Fitting a nanobody to a plasmid stabilization protein

A surface that mixes oily and charged side chains poses a chemical problem: a binder has to cover the nonpolar parts without stranding the charges away from water. The target here, a plasmid stabilization protein from Opitutae (possibly just one domain of it), presents such a surface, built mostly from helices. Every complex described is a computer model, and every binding outcome is a prediction drawn from those models, with nothing measured.

Target sequence: MKVEYHKSFERDLRRVRDQNLLDRVEAVLVELEGSEVLDSIANIKAMKGHPDYFRVRIGGFRLGFKRIGGGVRIIRFLSRGDIYRKFP

Starting nanobody: QVQLVESGGGLVQAGGSLRLSCAASGSFSIFNVMGWYRQAPGKERELVAAITFIGDTNYADSVKGRFTISRDNAKNTVYLQMNSLKPEDTAVYYCNFAKYWDFYEGTPPDTYWGKGTPVTVSS

Backbone model:
């Protein structure tokens, strides 16, 4: 599926000074690109009350994204606590 | 390790156009900021244009409206379309791949530079 990026994801990445963590994020993005359905993505959950919004667990962080026509838009990469307060 | 190879430089008359390309080989992160810098004789190297993995761009004021940066993540390649060239654009142009945080903090990057491609704009 197609993967798009929101500017807020770019801002979140500025705070991540851990190349190993960024490599894991990249691996999830590759998995998303290679998948036809979201249900096959490891560690994925829908955001409660937001049917088109999802998050993927990556260690203590969460990759937050929106399902859109033809793919997904990556929006946030935040700590576990922050993702549930600030996303969507 | 990443190796960067620039191409597309040369001699052109004022008002002309050139397209620079920079292809990366080896391992690199899609999160690197890709950029073009230039250095004229006796001057310091300066940013010309940069583009992030999401396609967000940043241009030096002296080139806005004339130059366009783009990237092809599948080919690991960054481009600089240079239109309406001026003698002041004469310099060696270098491509650069920088870590995201190094670029925004202005920290000298633990990053890779190309060898440079000379551009000469005659009046």
């Amino acid at each position: 599926m197609k993967v798009e990026y929101h500017k807020s994801f770019e801002r979140d990445l500025r705070r991540v000074r851990d190349q190993n963590l960024l490599d894991r994020v990249e691996a999830v993005l590759v998995e998303l690109e290679g998948s036809e359905v979201l249900d096959s993505i490891a560690n994925i959950k829908a955001m409660k009350g937001h049917p088109d919004y999802f998050r993927v667990r990556i260690g203590g962080f969460r990759l937050g994204f929106k399902r859109i026509g033809g793919g997904v838009r990556i929006i946030r990469f935040l700590s576990r606590g922050d993702i549930y307060r600030k996303f969507p | 390790q990443v190796q960067l190879v620039e191409s597309g430089g040369g001699l052109v008359q004022a008002g002309g156009s050139l397209r620079l390309s920079c292809a990366a080989s080896g391992s690199f992160s899609i999160f690197n900021v890709m950029g073009w810098y230039r250095q004229a004789p006796g001057k310091e190297r300066e940013l010309v244009a940069a583009i992030t993995f999401i396609g967000d761009t940043n241009y030096a004021d002296s080139v806005k409206g004339r130059f366009t940066i783009s990237r092809d993540n599948a080919k690991n390649t960054v481009y600089l379309q240079m239109n309406s060239l001026k003698p002041e654009d004469t310099a060696v142009y270098y491509c650069n791949f920088a870590k995201y945080w190094d670029f925004y903090e202005g920290t000298p990057p633990d990053t890779y530079w190309g060898k440079g491609t000379p551009v000469t704009v005659s009046s």

Residues are numbered sequentially along each chain, without an antibody numbering scheme. All replacements are in the binder's three variable loops, CDR1, CDR2 and CDR3. Each round alters the template, meaning the best design so far, and is judged against it.

Round 1. Should F53I, in CDR2, be considered a downgrade from the template? Result: Yes, a predicted downgrade. The binder's Phe53 rests against the target's Tyr5, Phe9 and Leu13, whereas the Ile53 variant cannot be placed on the target reliably. A flat ring may suit this partly aromatic patch better than a shorter, branched chain does. Phe53 stays.

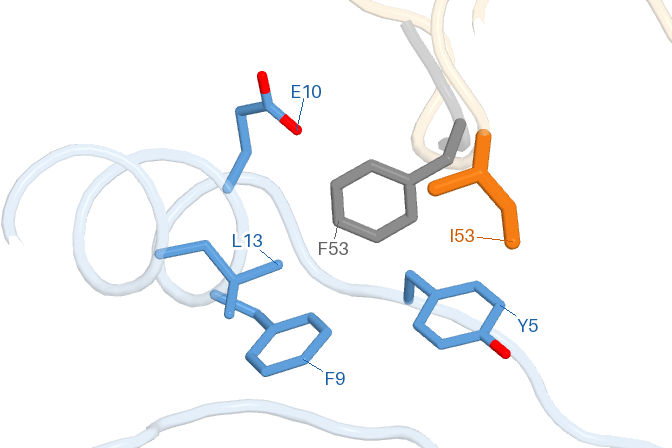
F53I beside target Tyr5, Phe9, Glu10 and Leu13, with the old side chain gray, the new one orange and target residues blue. These views use one predicted model apiece and draw its polar contacts as dashes; the text goes by what most predictions agree on, which may be fewer bonds.

Round 2. In the model, does F31I/Y100F tighten or loosen the complex? Result: It tightens the modelled complex. In CDR1, Phe31 touches the target's Phe9, Leu13, Leu22, Val25, Glu26 and Leu29, while Ile31 keeps only the Leu13 and Leu29 contacts. In CDR3, Phe100 gives up the tyrosine's hydrogen bond to target Glu10, still lies against Glu10 and Arg14, and adds Leu13. The binder's Asp56 also gains a salt bridge to Arg14. Neither replacement can take the credit alone, and both enter the template.

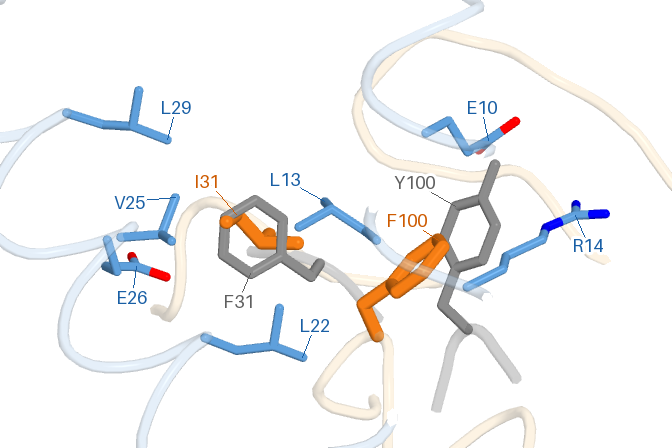
F31I/Y100F among target Glu10, Leu13, Arg14, Leu22, Val25, Glu26 and Leu29.

Round 3. What happens to predicted binding with F28I, in CDR1? Result: It likely goes up. Phe28 only grazes the target's Glu26, and Ile28 makes no lasting contact at all, so the contacts do not explain the gain. Ile28 is carried forward.

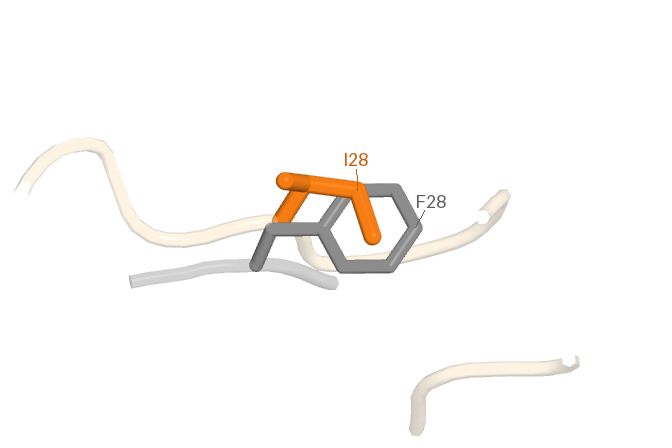
F28I, with no target residue near enough to draw.

Round 4. Is I31V/F100Y/Y104L a step down from the template? Result: Yes, a large predicted downgrade. Val31 keeps a backbone hydrogen bond to the target's Glu26 but no longer reaches Leu13 or Leu29. Tyr100 adds hydrogen bonds to target Glu10 and Arg14. Leu104, in CDR3, still touches Arg14 but lacks the hydrogen bond that Tyr104 makes to it. The blame cannot be divided from this round, and all three replacements are dropped.

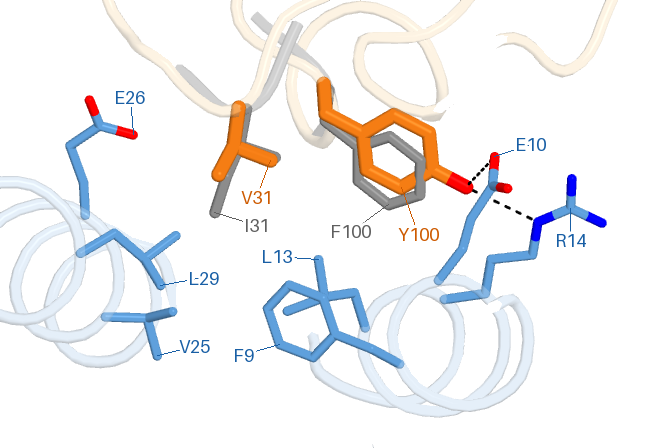
F100Y and I31V with target Phe9, Glu10, Leu13, Arg14, Val25, Glu26 and Leu29.

Round 5. Does I54W, in CDR2, make the modelled complex tighter or looser? Result: Much looser, by prediction. Ile54 nestles against the target's Tyr5, Lys7 and Glu10, but with Trp54 no dependable arrangement of the two proteins emerges. The double ring is plausibly too bulky for this spot. The template keeps Ile54.

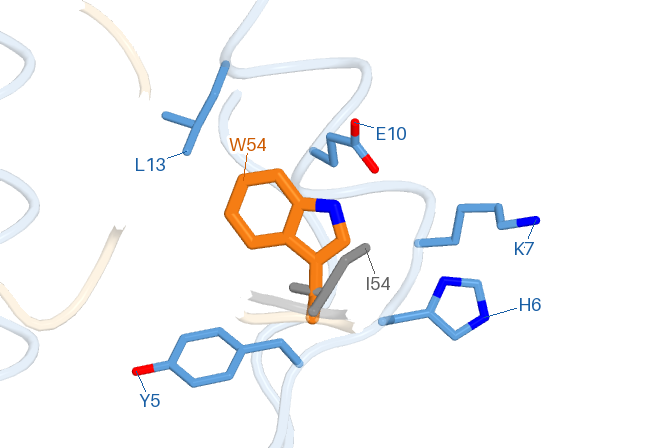
I54W near target Tyr5, His6, Lys7, Glu10 and Leu13.

Round 6. What becomes of predicted binding in the T107S variant? Result: It likely stays put. Neither threonine nor serine at this CDR3 position holds a contact with the target, so losing a methyl group has little to disturb. Thr107 remains.

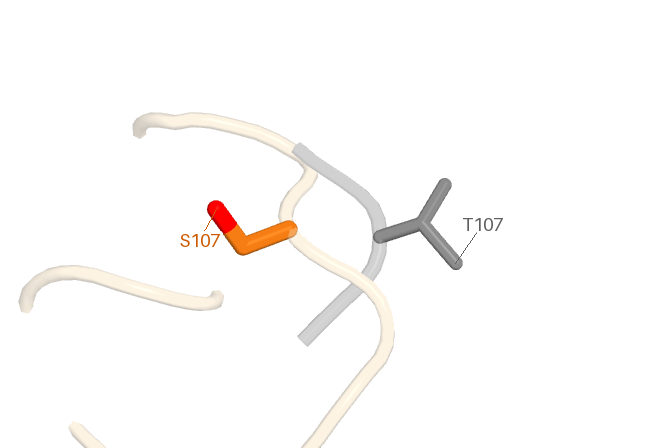
T107S, with no target residue in drawing range.

Round 7. Should we count I30L/I54T/F100Y as a downgrade? Result: Yes, the prediction is a downgrade. In CDR1, Leu30 reproduces the contacts of Ile30 with the target's Glu26, Leu29, Val30 and Glu33. Thr54 gains a hydrogen bond to target Glu10 but leaves Tyr5. Tyr100 hydrogen-bonds to Glu10 and Arg14 but leaves Leu13. Nearby, the binder's Phe53 shifts from Leu13 to Glu10, and its Tyr104 stops lying against Arg14. Trading nonpolar contact for hydrogen bonds may be a poor bargain here, since polar groups must shed water to form them. None of the three is kept.

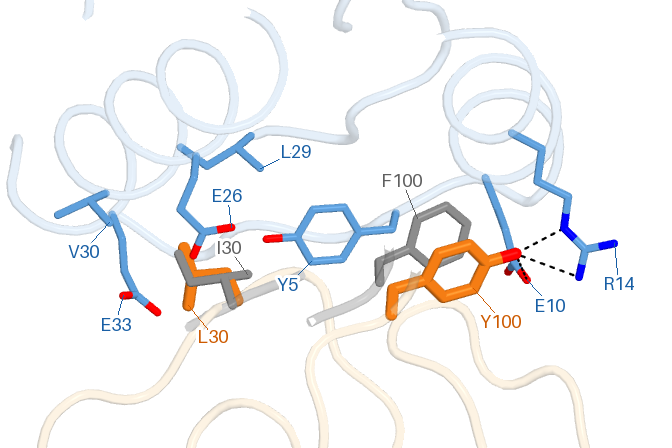
I30L and F100Y with target Tyr5, Glu10, Arg14, Glu26, Leu29, Val30 and Glu33.

Round 8. In the model, does D56S/W101G tighten or loosen the complex? Result: Neither; the modelled complex holds about as well as before. Asp56, in CDR2, forms salt bridges with the target's Lys7 and Arg14 but sits close to the like-charged Glu10. Ser56 exchanges both the attraction and the repulsion for a hydrogen bond to Glu10. In CDR3, Trp101 hydrogen-bonds to target Gln19 and covers Gln19 and Leu22, which Gly101 merely brushes. Meanwhile the binder's Lys99 finds a salt bridge to target Asp23. Gains and losses may cancel, and the template is unchanged.

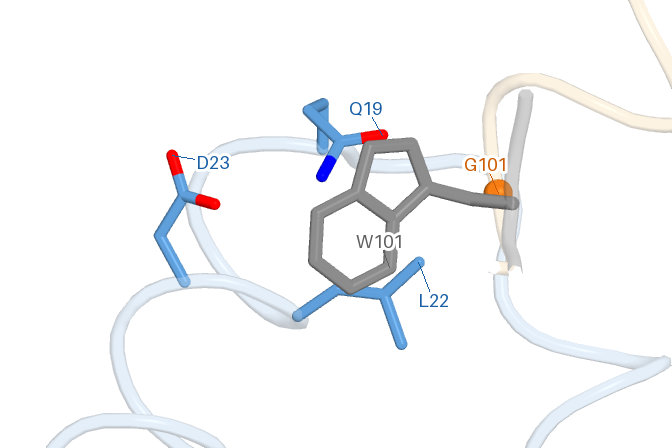
W101G beside target Gln19, Leu22 and Asp23.

Round 9. What does I31V alone do to predicted binding? Result: It likely changes little. Val31 again loses the target's Leu13 and Leu29 while keeping its backbone bond to Glu26, and the salt bridge from binder Lys99 to target Asp23 appears, perhaps compensating. This suggests that the large drop in round 4 involves F100Y, Y104L or the combination. Ile31 stays.

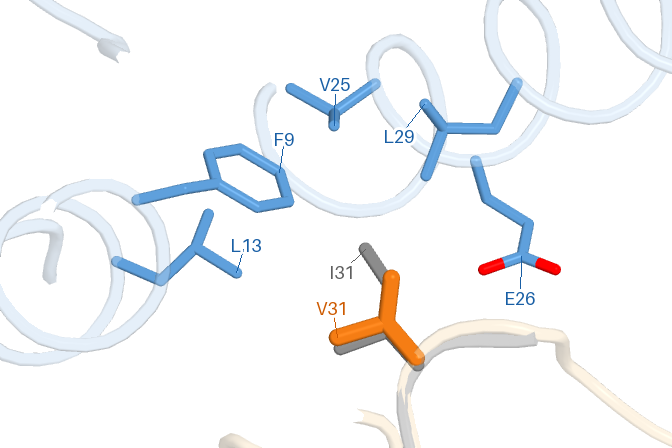
I31V facing target Phe9, Leu13, Val25, Glu26 and Leu29.

Round 10. Is D56S/W101G/E105S a downgrade from the template? Result: No, a predicted upgrade. Ser56 again hydrogen-bonds to the target's Glu10, and Gly101 now bonds to Gln19 through its backbone. Glu105, in CDR3, forms a salt bridge with target Arg17 in the starting design but hardly reaches it in the template, and Ser105 has no regular partner. The binder's Lys99 engages Gln19 and Asp23, Ile31 adds Val25, and Ile54 loses Lys7. Only E105S separates this variant from round 8, so it appears to tip the balance in this setting, perhaps by letting CDR3 settle differently. All three join the template.

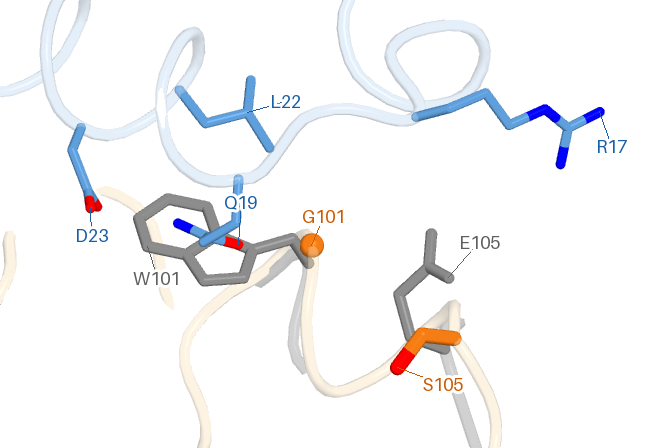
W101G and E105S with target Arg17, Gln19, Leu22 and Asp23.

Round 11. Does F103Y, in CDR3, tighten or loosen the modelled complex? Result: It is predicted to tighten it. Neither ring stays in touch with the target, so the contacts offer no explanation. Tyr103 becomes part of the template.

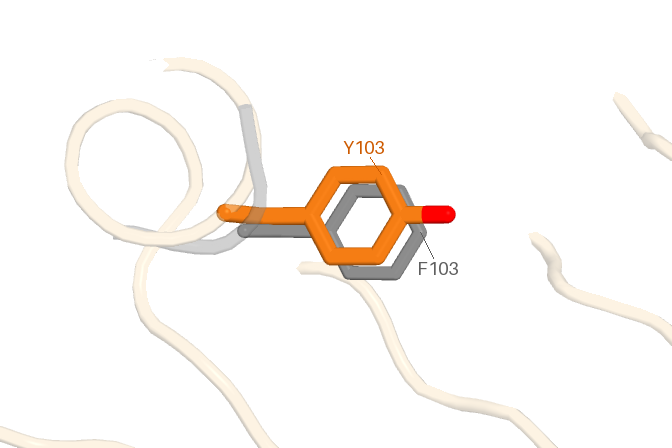
F103Y, with no target residue close enough to show.

Round 12. What happens to predicted binding in the F100M/Y104F variant? Result: It likely goes down. Phe100 by now spans the target's Glu10, Leu13, Arg14 and Leu22, whereas Met100 reaches only the first two. Phe104 lies against Arg14 just as Tyr104 does. The binder's Lys99 loses contact with target Gln19, and Gly101 and Asp102 lose their backbone bonds to it. A rigid ring at position 100 may help brace the loop, though the two replacements are not separated. Both are discarded.

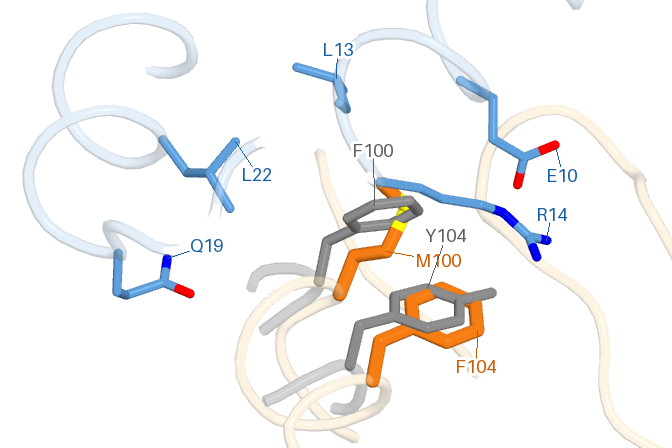
F100M/Y104F with target Glu10, Leu13, Arg14, Gln19 and Leu22.

Round 13. Should P109A, in CDR3, be considered a downgrade? Result: No, essentially a lateral move in the prediction. Neither residue has a consistent partner on the target, and the backbone restraint that proline supplies seems dispensable here. The template retains Pro109.

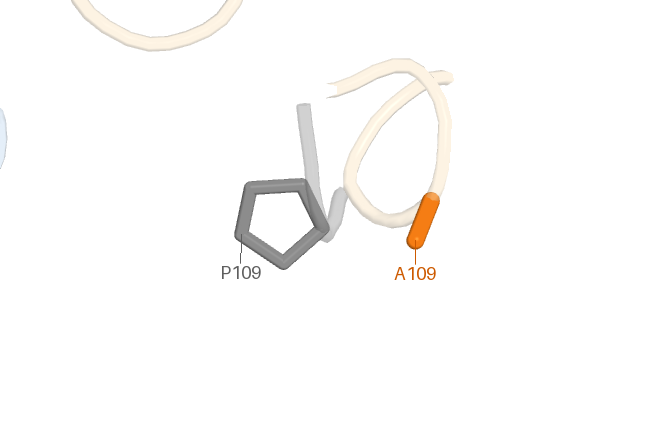
P109A, with no target residue near enough to appear.

Round 14. In the model, does N58D/T107S/D110G firm up or weaken the complex? Result: Neither; predicted binding is about the same. Position 58 in CDR2 and positions 107 and 110 in CDR3 have no persistent target contacts before or after, which probably explains why moving a negative charge between the loops matters so little. None is adopted.

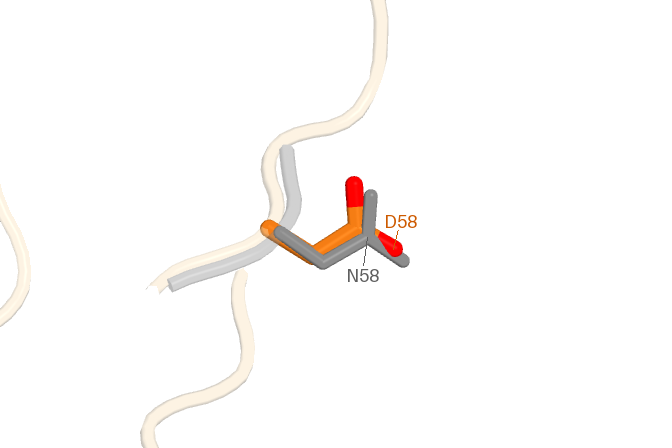
N58D, with no target residue within drawing distance.

Round 15. How does predicted binding respond to I30L/F53Y/D102R? Result: It likely falls sharply. In the template, Ile30 meets the target's Glu26 and Leu29, Phe53 meets Tyr5, Phe9 and Leu13, and Asp102 in CDR3 holds Gln19. The variant has no trustworthy docked position, so its contacts cannot be read. A hydroxyl pushed into the nonpolar patch could be responsible, as could a positive charge brought toward the target's arginines, and Leu30 is not cleared either. The template stands.

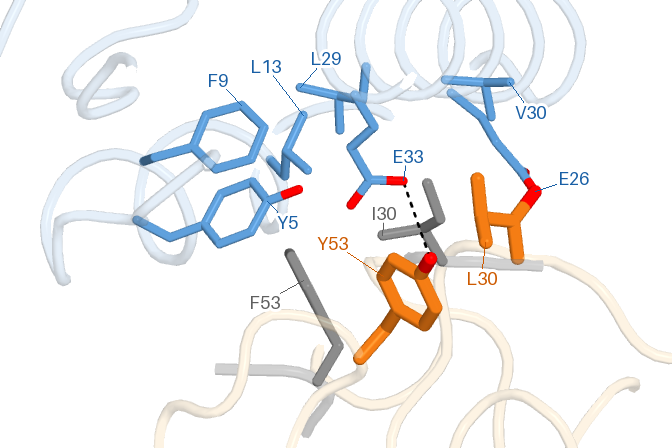
I30L and F53Y with target Tyr5, Phe9, Leu13, Glu26, Leu29, Val30 and Glu33.

Round 16. Is I31F, which restores the starting residue, a downgrade? Result: Yes, a large predicted downgrade. Ile31 touches the target's Leu13, Val25 and Leu29, and Phe31 extends this to Phe9, Leu22 and Glu26. Yet the backbone bond from position 31 to Glu26 disappears, the binder's Ile30 loses Leu29, and its Lys99 loses both Gln19 and Asp23. New contacts from binder Ser29 to Glu26 and from Ile54 to Lys7 do not make up for this. The ring seems to gain its own contacts by displacing its neighbors, which fits the tolerance for the smaller valine in round 9. Ile31 is retained.

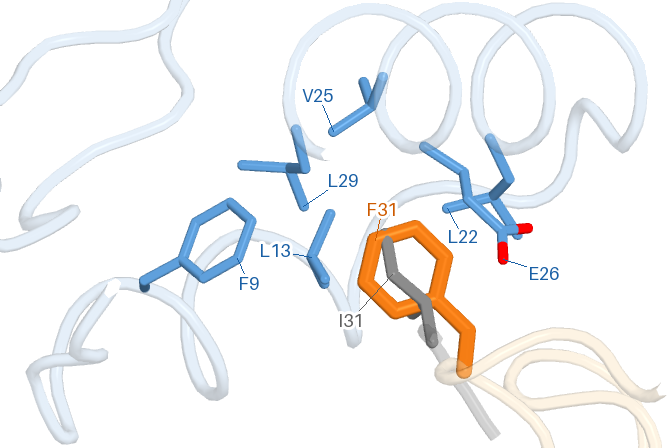
I31F among target Phe9, Leu13, Leu22, Val25, Glu26 and Leu29.

Round 17. Does I30S/T107S/D110G tighten or loosen the complex in the model? Result: It loosens the modelled complex greatly. Ser30 hydrogen-bonds to the target's Glu33 but abandons the hold of Ile30 on Glu26 and Leu29, and the binder's Ile31 loses Leu13, Val25 and its bond to Glu26. Ser107 skims target Gln19, binder Asp102 gains a hydrogen bond to it, and Gly110 has no partner. Since T107S and D110G both feature in the neutral round 14, I30S is the probable cause, apparently by unseating CDR1. The variant is set aside.

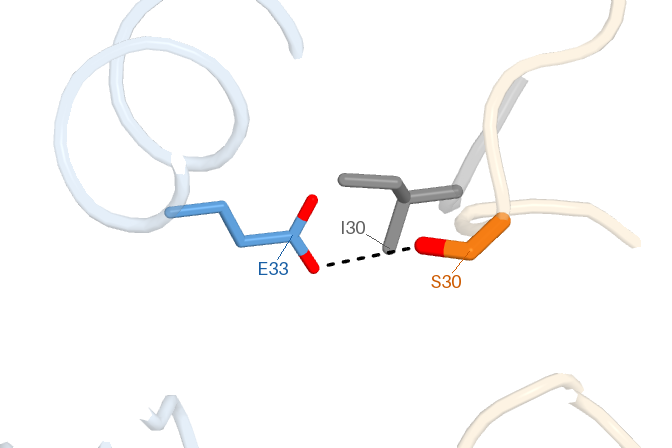
I30S near target Glu33, with the old binder laid onto the new pose.

Round 18. What happens to predicted binding with D110G alone? Result: It likely stays put. Neither aspartate nor glycine engages the target from this position, which strengthens the case against Ser30 in round 17. Asp110 remains.

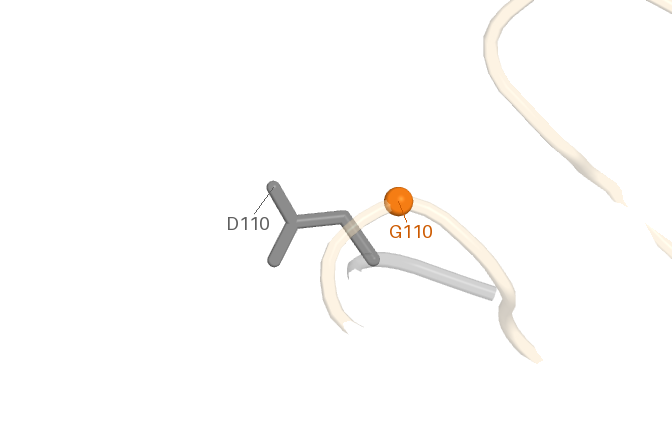
D110G, with no target residue close enough to draw.

The best design overall is the template from round 11, carrying F28I/F31I/D56S/Y100F/W101G/F103Y/E105S. It is predicted to bind far better than the starting nanobody, and its interface is modelled with confidence.

Final nanobody: QVQLVESGGGLVQAGGSLRLSCAASGSISIINVMGWYRQAPGKERELVAAITFIGSTNYADSVKGRFTISRDNAKNTVYLQMNSLKPEDTAVYYCNFAKFGDYYSGTPPDTYWGKGTPVTVSS

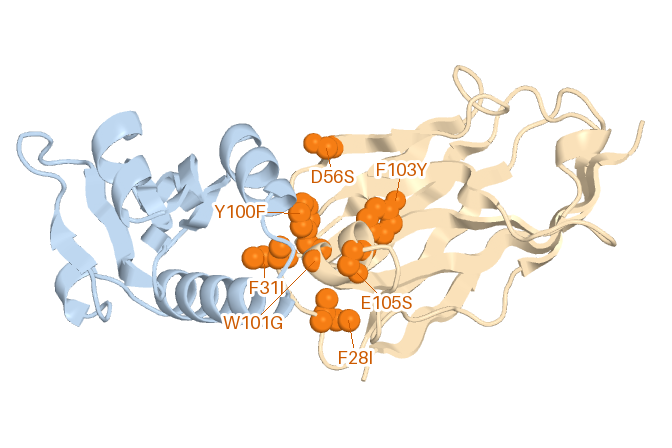
The whole final complex, with the target pale blue, the binder pale orange and side chains that differ from the start as orange spheres.

The predictions favor a binder that covers the target's nonpolar patch with side chains of well-matched size. In CDR1, that means a hydrophobic residue at 30 and a compact aliphatic one at 31: two isoleucines cover target Leu13, Val25 and Leu29 while their backbones bond to Glu26. In CDR2, it means Phe53 against target Tyr5, Phe9 and Leu13, with the moderately sized Ile54 beside it. In CDR3, the favored designs carry Phe100 across target Glu10, Leu13, Arg14 and Leu22, although that residue is never tested alone.

Polar contacts complete the favored interface. The binder's Thr52 and Ser56 hydrogen-bond to target Glu10, Lys99 pairs with Asp23, the backbones of Gly101 and Asp102 hold Gln19, and Tyr104 lies along Arg14. Ile28, Tyr103 and Ser105 are also preferred despite lacking regular contacts, while the replacements tried at 58, 107, 109 and 110 appear to matter little.

The predictions disfavor large rings at 31 and 54, isoleucine at 53 and, probably, serine at 30. Every variant that replaces Phe100 with tyrosine or methionine also fares worse, though always alongside other changes. On this target, extra contacts from one side chain are a poor guide unless its neighbors keep theirs.